Designing a minibinder against a PVC group thioesterase

The binder covers a patch of this thioesterase made up of the exposed edge of a β-strand, a neighbouring helix and the loop leading into that helix. Nothing here has been measured: every structure and outcome comes from computational prediction.

Target sequence: MARIKLDMDATRLTFHTDLSVRITDINYGRHLGNDAMLGLLQEARLRFLAQAGFSEEDIGGVGMVMGDAVVQFKAVAFYGDELSVGVGLQDVERRTFDLVYRVVRKGDNAVVALAKTGMVAYDYRQNRLARVPDVFLEKMGVKQA

Starting binder, 63 residues: MEATLKVIPPLDPDARDEIQRIAEAFRRQVFPGKTGVTIDIEVTPNDEEGTLEIVVTVRYRPN

Here is the predicted structure of the unmutated complex.
């Protein structure tokens, strides 16, 4: 909660992707399960990275790991709902950055969830922390020359 | 190595059963394929919002 601001404007969410709520996402209460939300956020994150040629394993010579997350559920979603997931990058530091997410139901623009994942640059070959690559920041539209 | 997930849940009578599932989903994303991962779950009030918060900590200690 404290790391997610309710006043985040849409211009920080530079990437949007559409996802459908599938039957395998539904819990006993017949709505999108809280656990399935983490999977939807991961899919959106992977698409965000892939648009610039990156993956969780390769953001420019090193990978990344998730250090923490916060998810605030605002509304329920149901089977067949179409969701727009906005993803943005913020709070870039030497070895870390935050990804922020806003999940919106497209039919009525209701906010379903807000989330933030704290990401840490990580060298999987050396098994140690790494610096966030400049090429990553440049391609994601964060770094100025 | 450890990671922390905070969830502010909707009001759901099945939230207890979902806590275990969301903790396992988080563990799988953070430490995929690792064994010996411990999971700690705390439920705390959030006085600013008047809600409950579920805090999941997953920890992996390689030998």
């Amino acid at each position: 909660m404290a790391r997610i601001k309710l006043d985040m404007d849409a211009t920080r969410l530079t990437f949007h992707t559409d996802l459908s709520v599938r039957i395998t996402d539904i819990n006993y209460g017949r709505h999108l399960g809280n656990d399935a939300m983490l999977g939807l956020l991961q899919e959106a994150r992977l698409r965000f990275l892939a648009q610039a040629g990156f993956s969780e394993e390769d953001i420019g010579g090193v990978g990344m790991v998730m250090g923490d997350a916060v998810v605030q559920f605002k509304a329920v979603a149901f089977y067949g709902d179409e969701l727009s997931v906005g993803v943005g990058l913020q709070d870039v530091e030497r070895r870390t950055f935050d990804l922020v997410y806003r999940v919106v139901r497209k039919g009525d623009n209701a906010v379903v969830a807000l989330a933030k994942t704290g990401m840490v640059a990580y060298d999987y070959r050396q098994n140690r922390l790494a610096r966030v690559p400049d090429v990553f920041l440049e391609k994601m539209g964060v770094k100025q020359a | 190595m450890e990671a922390t997930l905070k969830v502010i849940p909707p009001l759901d009578p099945d939230a207890r059963d979902e806590i275990q599932r969301i903790a396992e989903a988080f563990r799988r994303q953070v430490f995929p394929g690792k064994t010996g991962v411990t999971i700690d779950i705390e439920v705390t009030p959030n006085d600013e919002e008047g809600t409950l918060e579920i805090v999941v900590t997953v920890r992996y200690r390689p030998n």

The binder's first strand pairs with target G67 to F73, while its first helix runs from the loop around target N27, past N34 and D35, to Q42, R45 and M66. Each trial edits the template, meaning the best design so far. Target residues are marked as such, and all others are the binder's.

1. What is the predicted verdict on P9->A + I22->V? Highly beneficial. On the strand, P9 only grazes target N34 and F73, whereas A9 rests against F73. On the helix, V22 keeps isoleucine's contacts with target N34 and D35 but gives up L38. Smaller side chains may let the two elements settle better, though neither edit can be credited alone. Both enter the template.

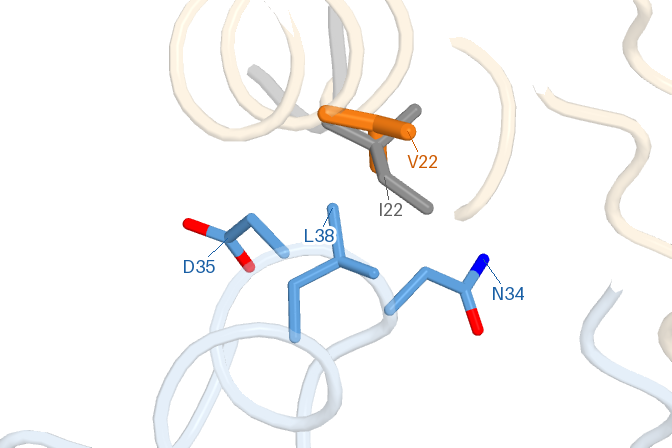
I22->V beside target N34, D35 and L38, with the old side chain gray, the new one orange and target residues blue. Dashes in these pictures mark polar contacts in a single prediction; some don't hold up in repeat predictions, and the text doesn't count them.

2. Would A25->G + F26->M be a predicted gain or loss for binding? A loss. F26 lies against target M66, which methionine only brushes, and G25 gives up alanine's faint contact with target D35. Losing the ring probably loosens the hydrophobic packing, and glycine may also weaken the helix. The template stands.

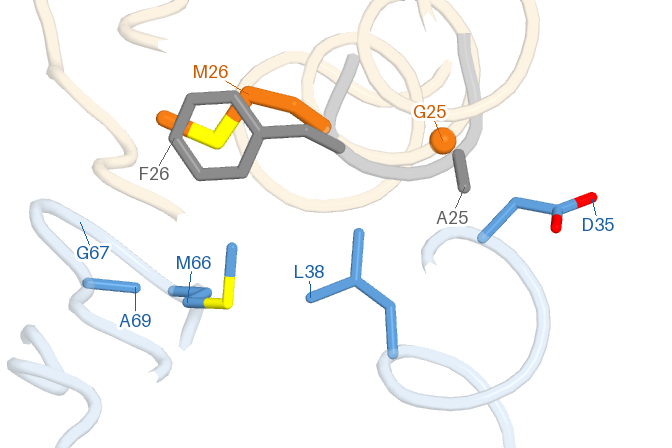
F26->M and A25->G near target D35, L38, M66 and G67.

3. Suppose A3->I + A9->M + Q29->E were introduced. What would happen to predicted binding? Probably little. I3 sits less closely against target G67, and M9 keeps the contact with target F73. On the helix, Q29 hydrogen-bonds to target Q42, R45 and the L38 backbone; E29 trades these bonds for a salt bridge with R45. Gains and losses may cancel, and the template is unchanged.

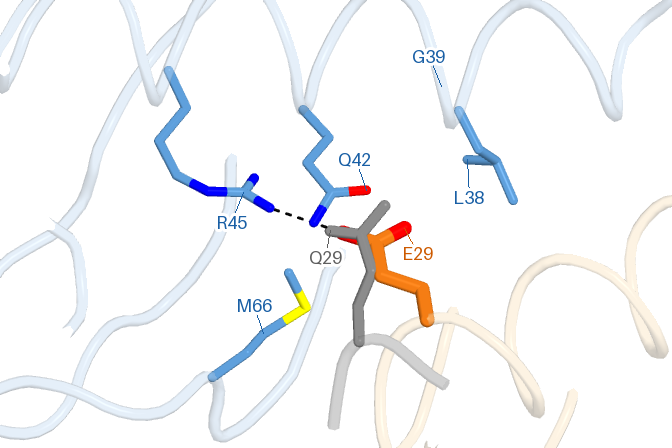
Q29->E among target L38, Q42, R45 and M66.

4. What is the predicted verdict on D14->E + R16->Y + E18->D? Beneficial. D18 keeps glutamate's hydrogen bonds to target N27 and N34 with a shorter side chain, which may cost less to hold in place. E14 lies against target G29, giving up aspartate's hydrogen bond to that backbone and its contact with target Y28. Position 16 has no lasting target contact either way. The contacts do not single out a cause, and all three edits are carried forward.

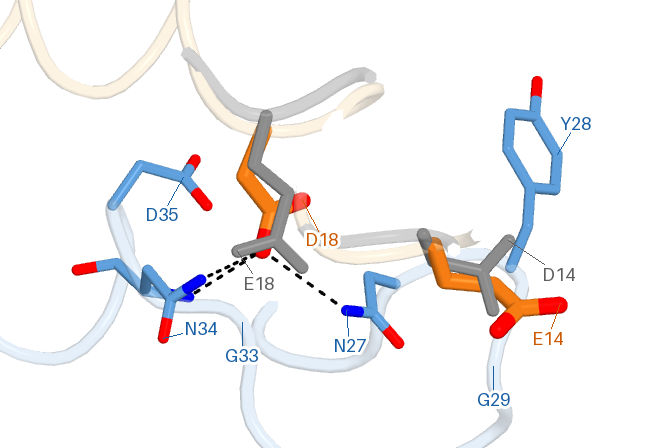
E18->D and D14->E near target N27, Y28, G29 and N34.

5. Would D17->E + D18->F + A25->V be a gain or a loss in modelled binding? A large loss. Position 17 still skims target Y28, and position 25 still meets target L38. F18, however, leans on target N27 and forms none of aspartate's hydrogen bonds. Leaving target N27 and N34 without their polar partner is the likeliest cost. The edits are dropped.

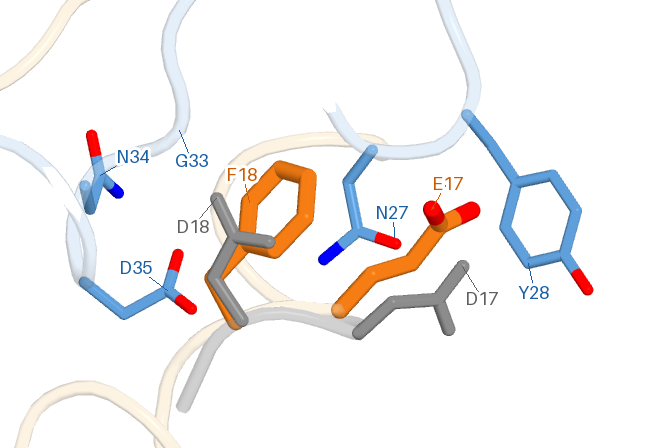
D18->F and D17->E near target N27, Y28, N34 and D35.

6. Suppose the binder carried A3->F + E14->H + Q29->L. What would happen to its predicted binding? It would probably weaken. F3 stays against target G67, and H14 adds contact with target Y28. L29 fits against target L38, Q42 and M66, but its hydrocarbon side chain cannot make glutamine's hydrogen bonds, which plausibly explains the decline. The template stays.

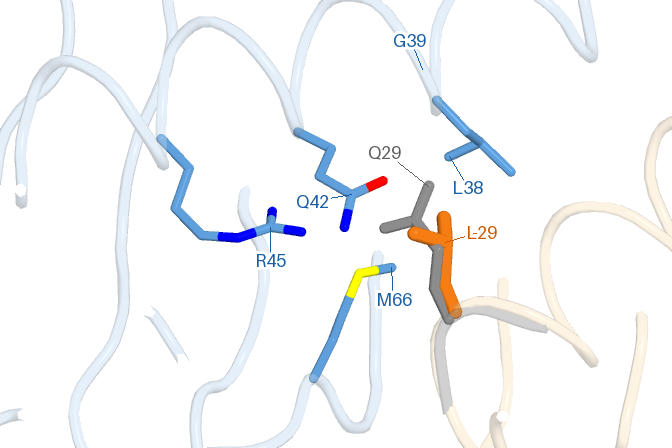
Q29->L among target L38, Q42, R45 and M66.

7. What is the predicted verdict on V7->W + I8->V + D12->S? Detrimental. W7 reaches target V71 as well as F73. V8 preserves the backbone pairing but no longer lies against target Q72, and in the loop S12 loses a marginal contact with target H31. The added ring apparently fails to offset these losses, or is itself a poor fit. None is kept.

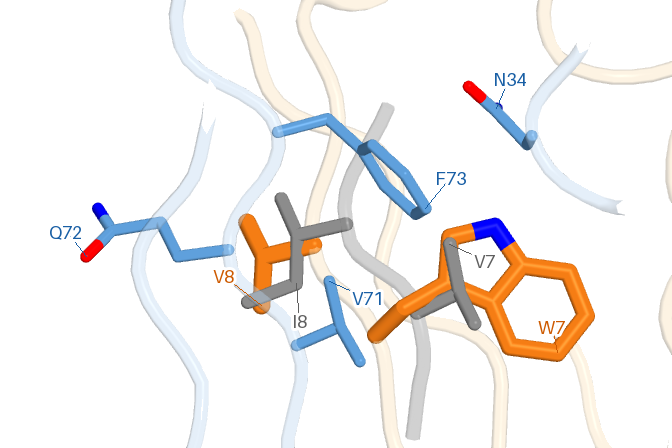
I8->V and V7->W along target V71, Q72 and F73.

8. Would D18->E + V22->I be a predicted gain or loss? A loss. Both edits restore starting residues. E18 still hydrogen-bonds to target N27 and N34, and I22 touches target N34 and D35 just as valine does. Such similar contacts explain little, but the result suggests that the shorter pair suits this stretch of the target. The template keeps D18 and V22.

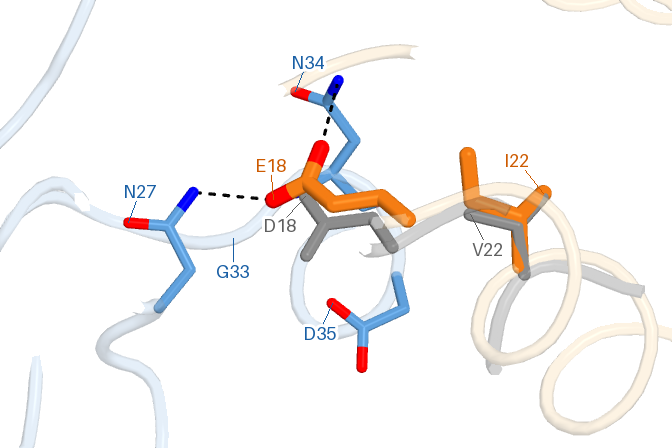
D18->E and V22->I beside target N27, G33, N34 and D35.

9. Suppose D12->G + R21->D + Q29->W were made. What would become of modelled binding? It would probably weaken sharply. On the helix, R21 forms a salt bridge with target D35, whereas D21 sets one negative charge beside another. W29 covers target L38, Q42, R45 and M66 without glutamine's hydrogen bonds, and G12 loses touch with target H31. Repulsion and lost polar bonds may both contribute. The edits are discarded.

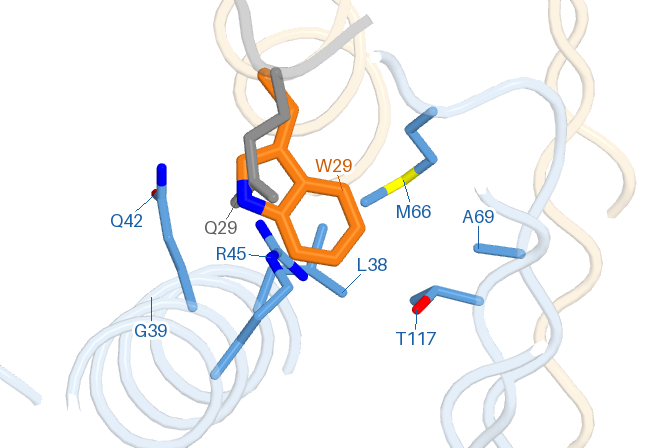
Q29->W among target L38, Q42, R45 and M66.

10. What is the predicted verdict on A9->P + D18->E + V22->I? Strongly detrimental. The prediction cannot place this binder reliably, so there are no new contacts to read. Only P9 separates it from trial 8, which implicates proline's rigid backbone near target F73. The starting design does dock with all three residues, so the effect seems to depend on context. The template stands.

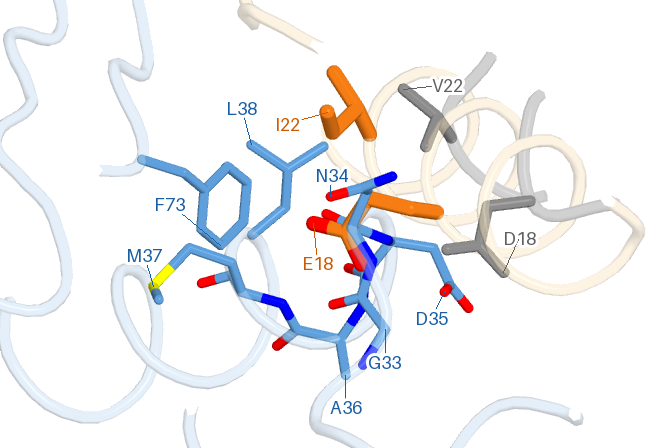
D18->E and V22->I near target N34, D35 and L38, with the variant laid onto the earlier design's pose.

11. Would L5->Q + I8->Y + D18->S be a gain or a loss in computed binding? A loss. Q5 keeps leucine's contacts but brings a polar group against hydrophobic target L38 and A69. Y8 extends the strand's contacts to target I4 and V70. S18 hydrogen-bonds to target N34 but no longer to N27. The changes at 5 and 18 could each outweigh the extra packing, and none of the three is kept.

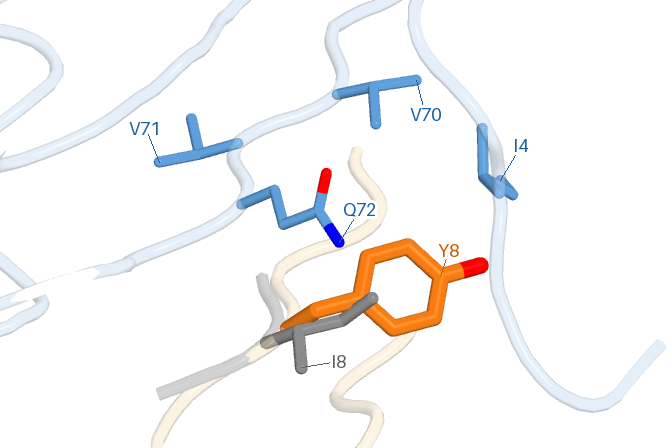
I8->Y beside target I4, V70, V71 and Q72.

12. Suppose A9->Y + E14->L + V30->L were introduced. How would predicted binding respond? It would likely fall steeply. Y9 presses on target N34 and F73, L14 makes only glancing contact with the target loop at Y28 and G29, and L30 meets target M66 as valine does. Crowding at 9 or 30 is possible, but the contacts do not account for so large a drop. The template is retained.

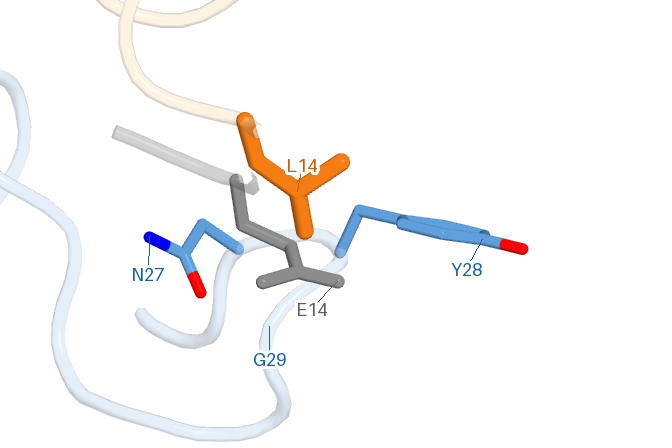
E14->L near target N27, Y28 and G29.

13. What is the predicted verdict on T4->E + I8->A + D18->Q? Detrimental. E4 still pairs with the target strand, bonding to the G67 backbone in place of target D68. A8 touches target I4 but loses Q72. Q18 bonds to target N27 and the N34 backbone, missing the N34 side chain. Thinner packing and an incomplete polar network are plausible costs. The edits are dropped.

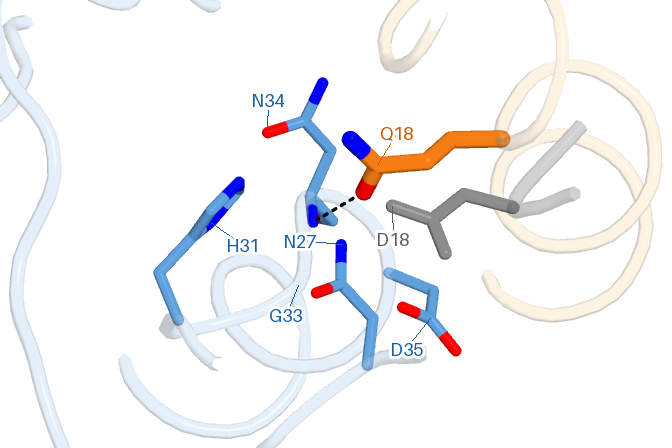
D18->Q near target N27, H31, N34 and D35.

14. Would D12->N + R21->K + Q29->Y be a predicted gain or loss? A large loss. N12 remains at the fringe of target H31. K21 touches target D35 but, despite its charge, forms no salt bridge. Y29 hydrogen-bonds to target Q42 alone, and V30 loses contact with target M66. The helix appears to lose two polar anchors at once. The template stays.

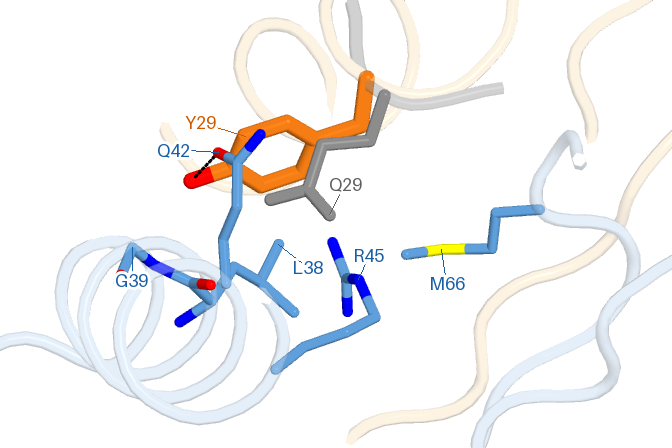
Q29->Y among target L38, Q42, R45 and M66.

15. Suppose the edits were R21->K + V30->Q. What would computed binding do? It would probably weaken. Lysine again misses the salt bridge with target D35, suggesting that arginine's longer reach and forked tip suit this site. Q30 keeps valine's contact with target M66 and adds a hydrogen bond to its backbone, without rescuing the pair. Neither is kept.

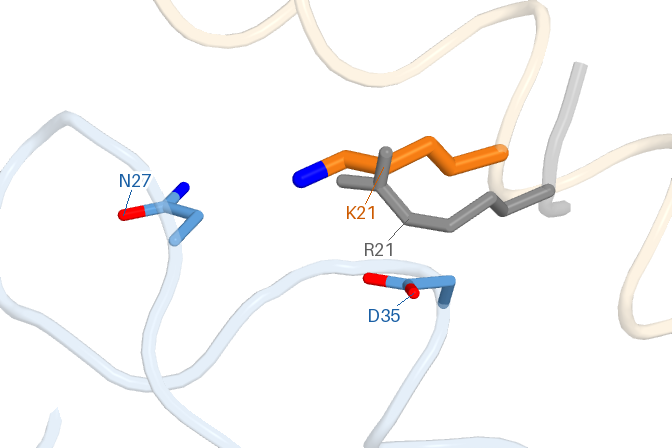
R21->K near target N27 and D35.

16. What is the predicted verdict on I19->A + V43->E + D47->E? Beneficial. These positions lie in the helix, the second strand and a loop, and none holds a lasting target contact before or after. The interface therefore offers no explanation, though an effect on the binder's own fold is possible. All three enter the template.

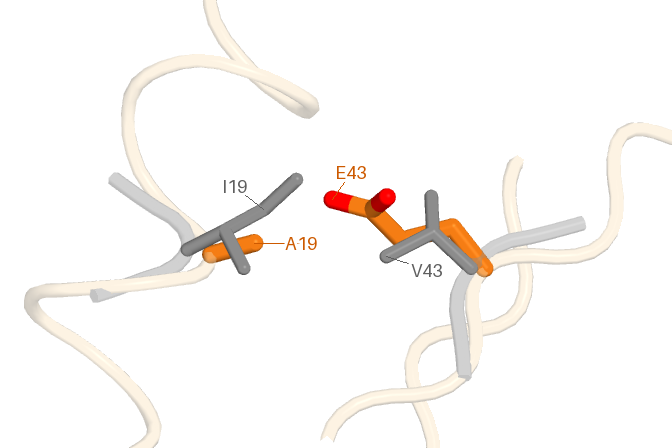
I19->A and V43->E, with no target residue near enough to be drawn.

The best design comes from trial 16 and carries P9->A + D14->E + R16->Y + E18->D + I19->A + I22->V + V43->E + D47->E. It is predicted to bind far better than the starting design, with a confidently modelled interface.

Final binder: MEATLKVIAPLDPEAYDDAQRVAEAFRRQVFPGKTGVTIDIEETPNEEEGTLEIVVTVRYRPN

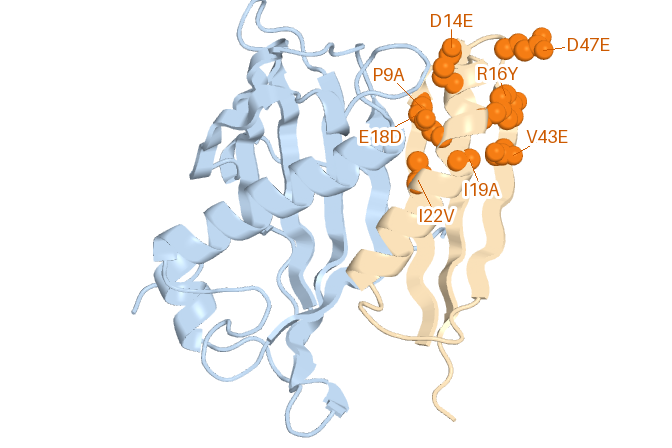
The final complex, with the target pale blue, the binder pale orange and side chains that differ from the start as orange spheres.

Most edits come in groups, so preferences at single positions are inferences. The predictions favor a strand whose residues 4, 6 and 8 pair with the backbone of target A69, V71 and F73. Hydrophobic side chains back this pairing: L5 against target L38 and A69, V7 and A9 against target F73, and I8 against target Q72.

On the helix, they favor three polar anchors: D18 bridging target N27 and N34, R21 pairing with target D35, and Q29 bonding to target Q42, R45 and the L38 backbone, where glutamate may be tolerated. A compact V22 sits between them, while F26 and V30 cover target M66. The predictions disfavor proline or tyrosine at 9, replacements for aspartate at 18, lysine or an acid at 21, and hydrophobic or aromatic residues at 29.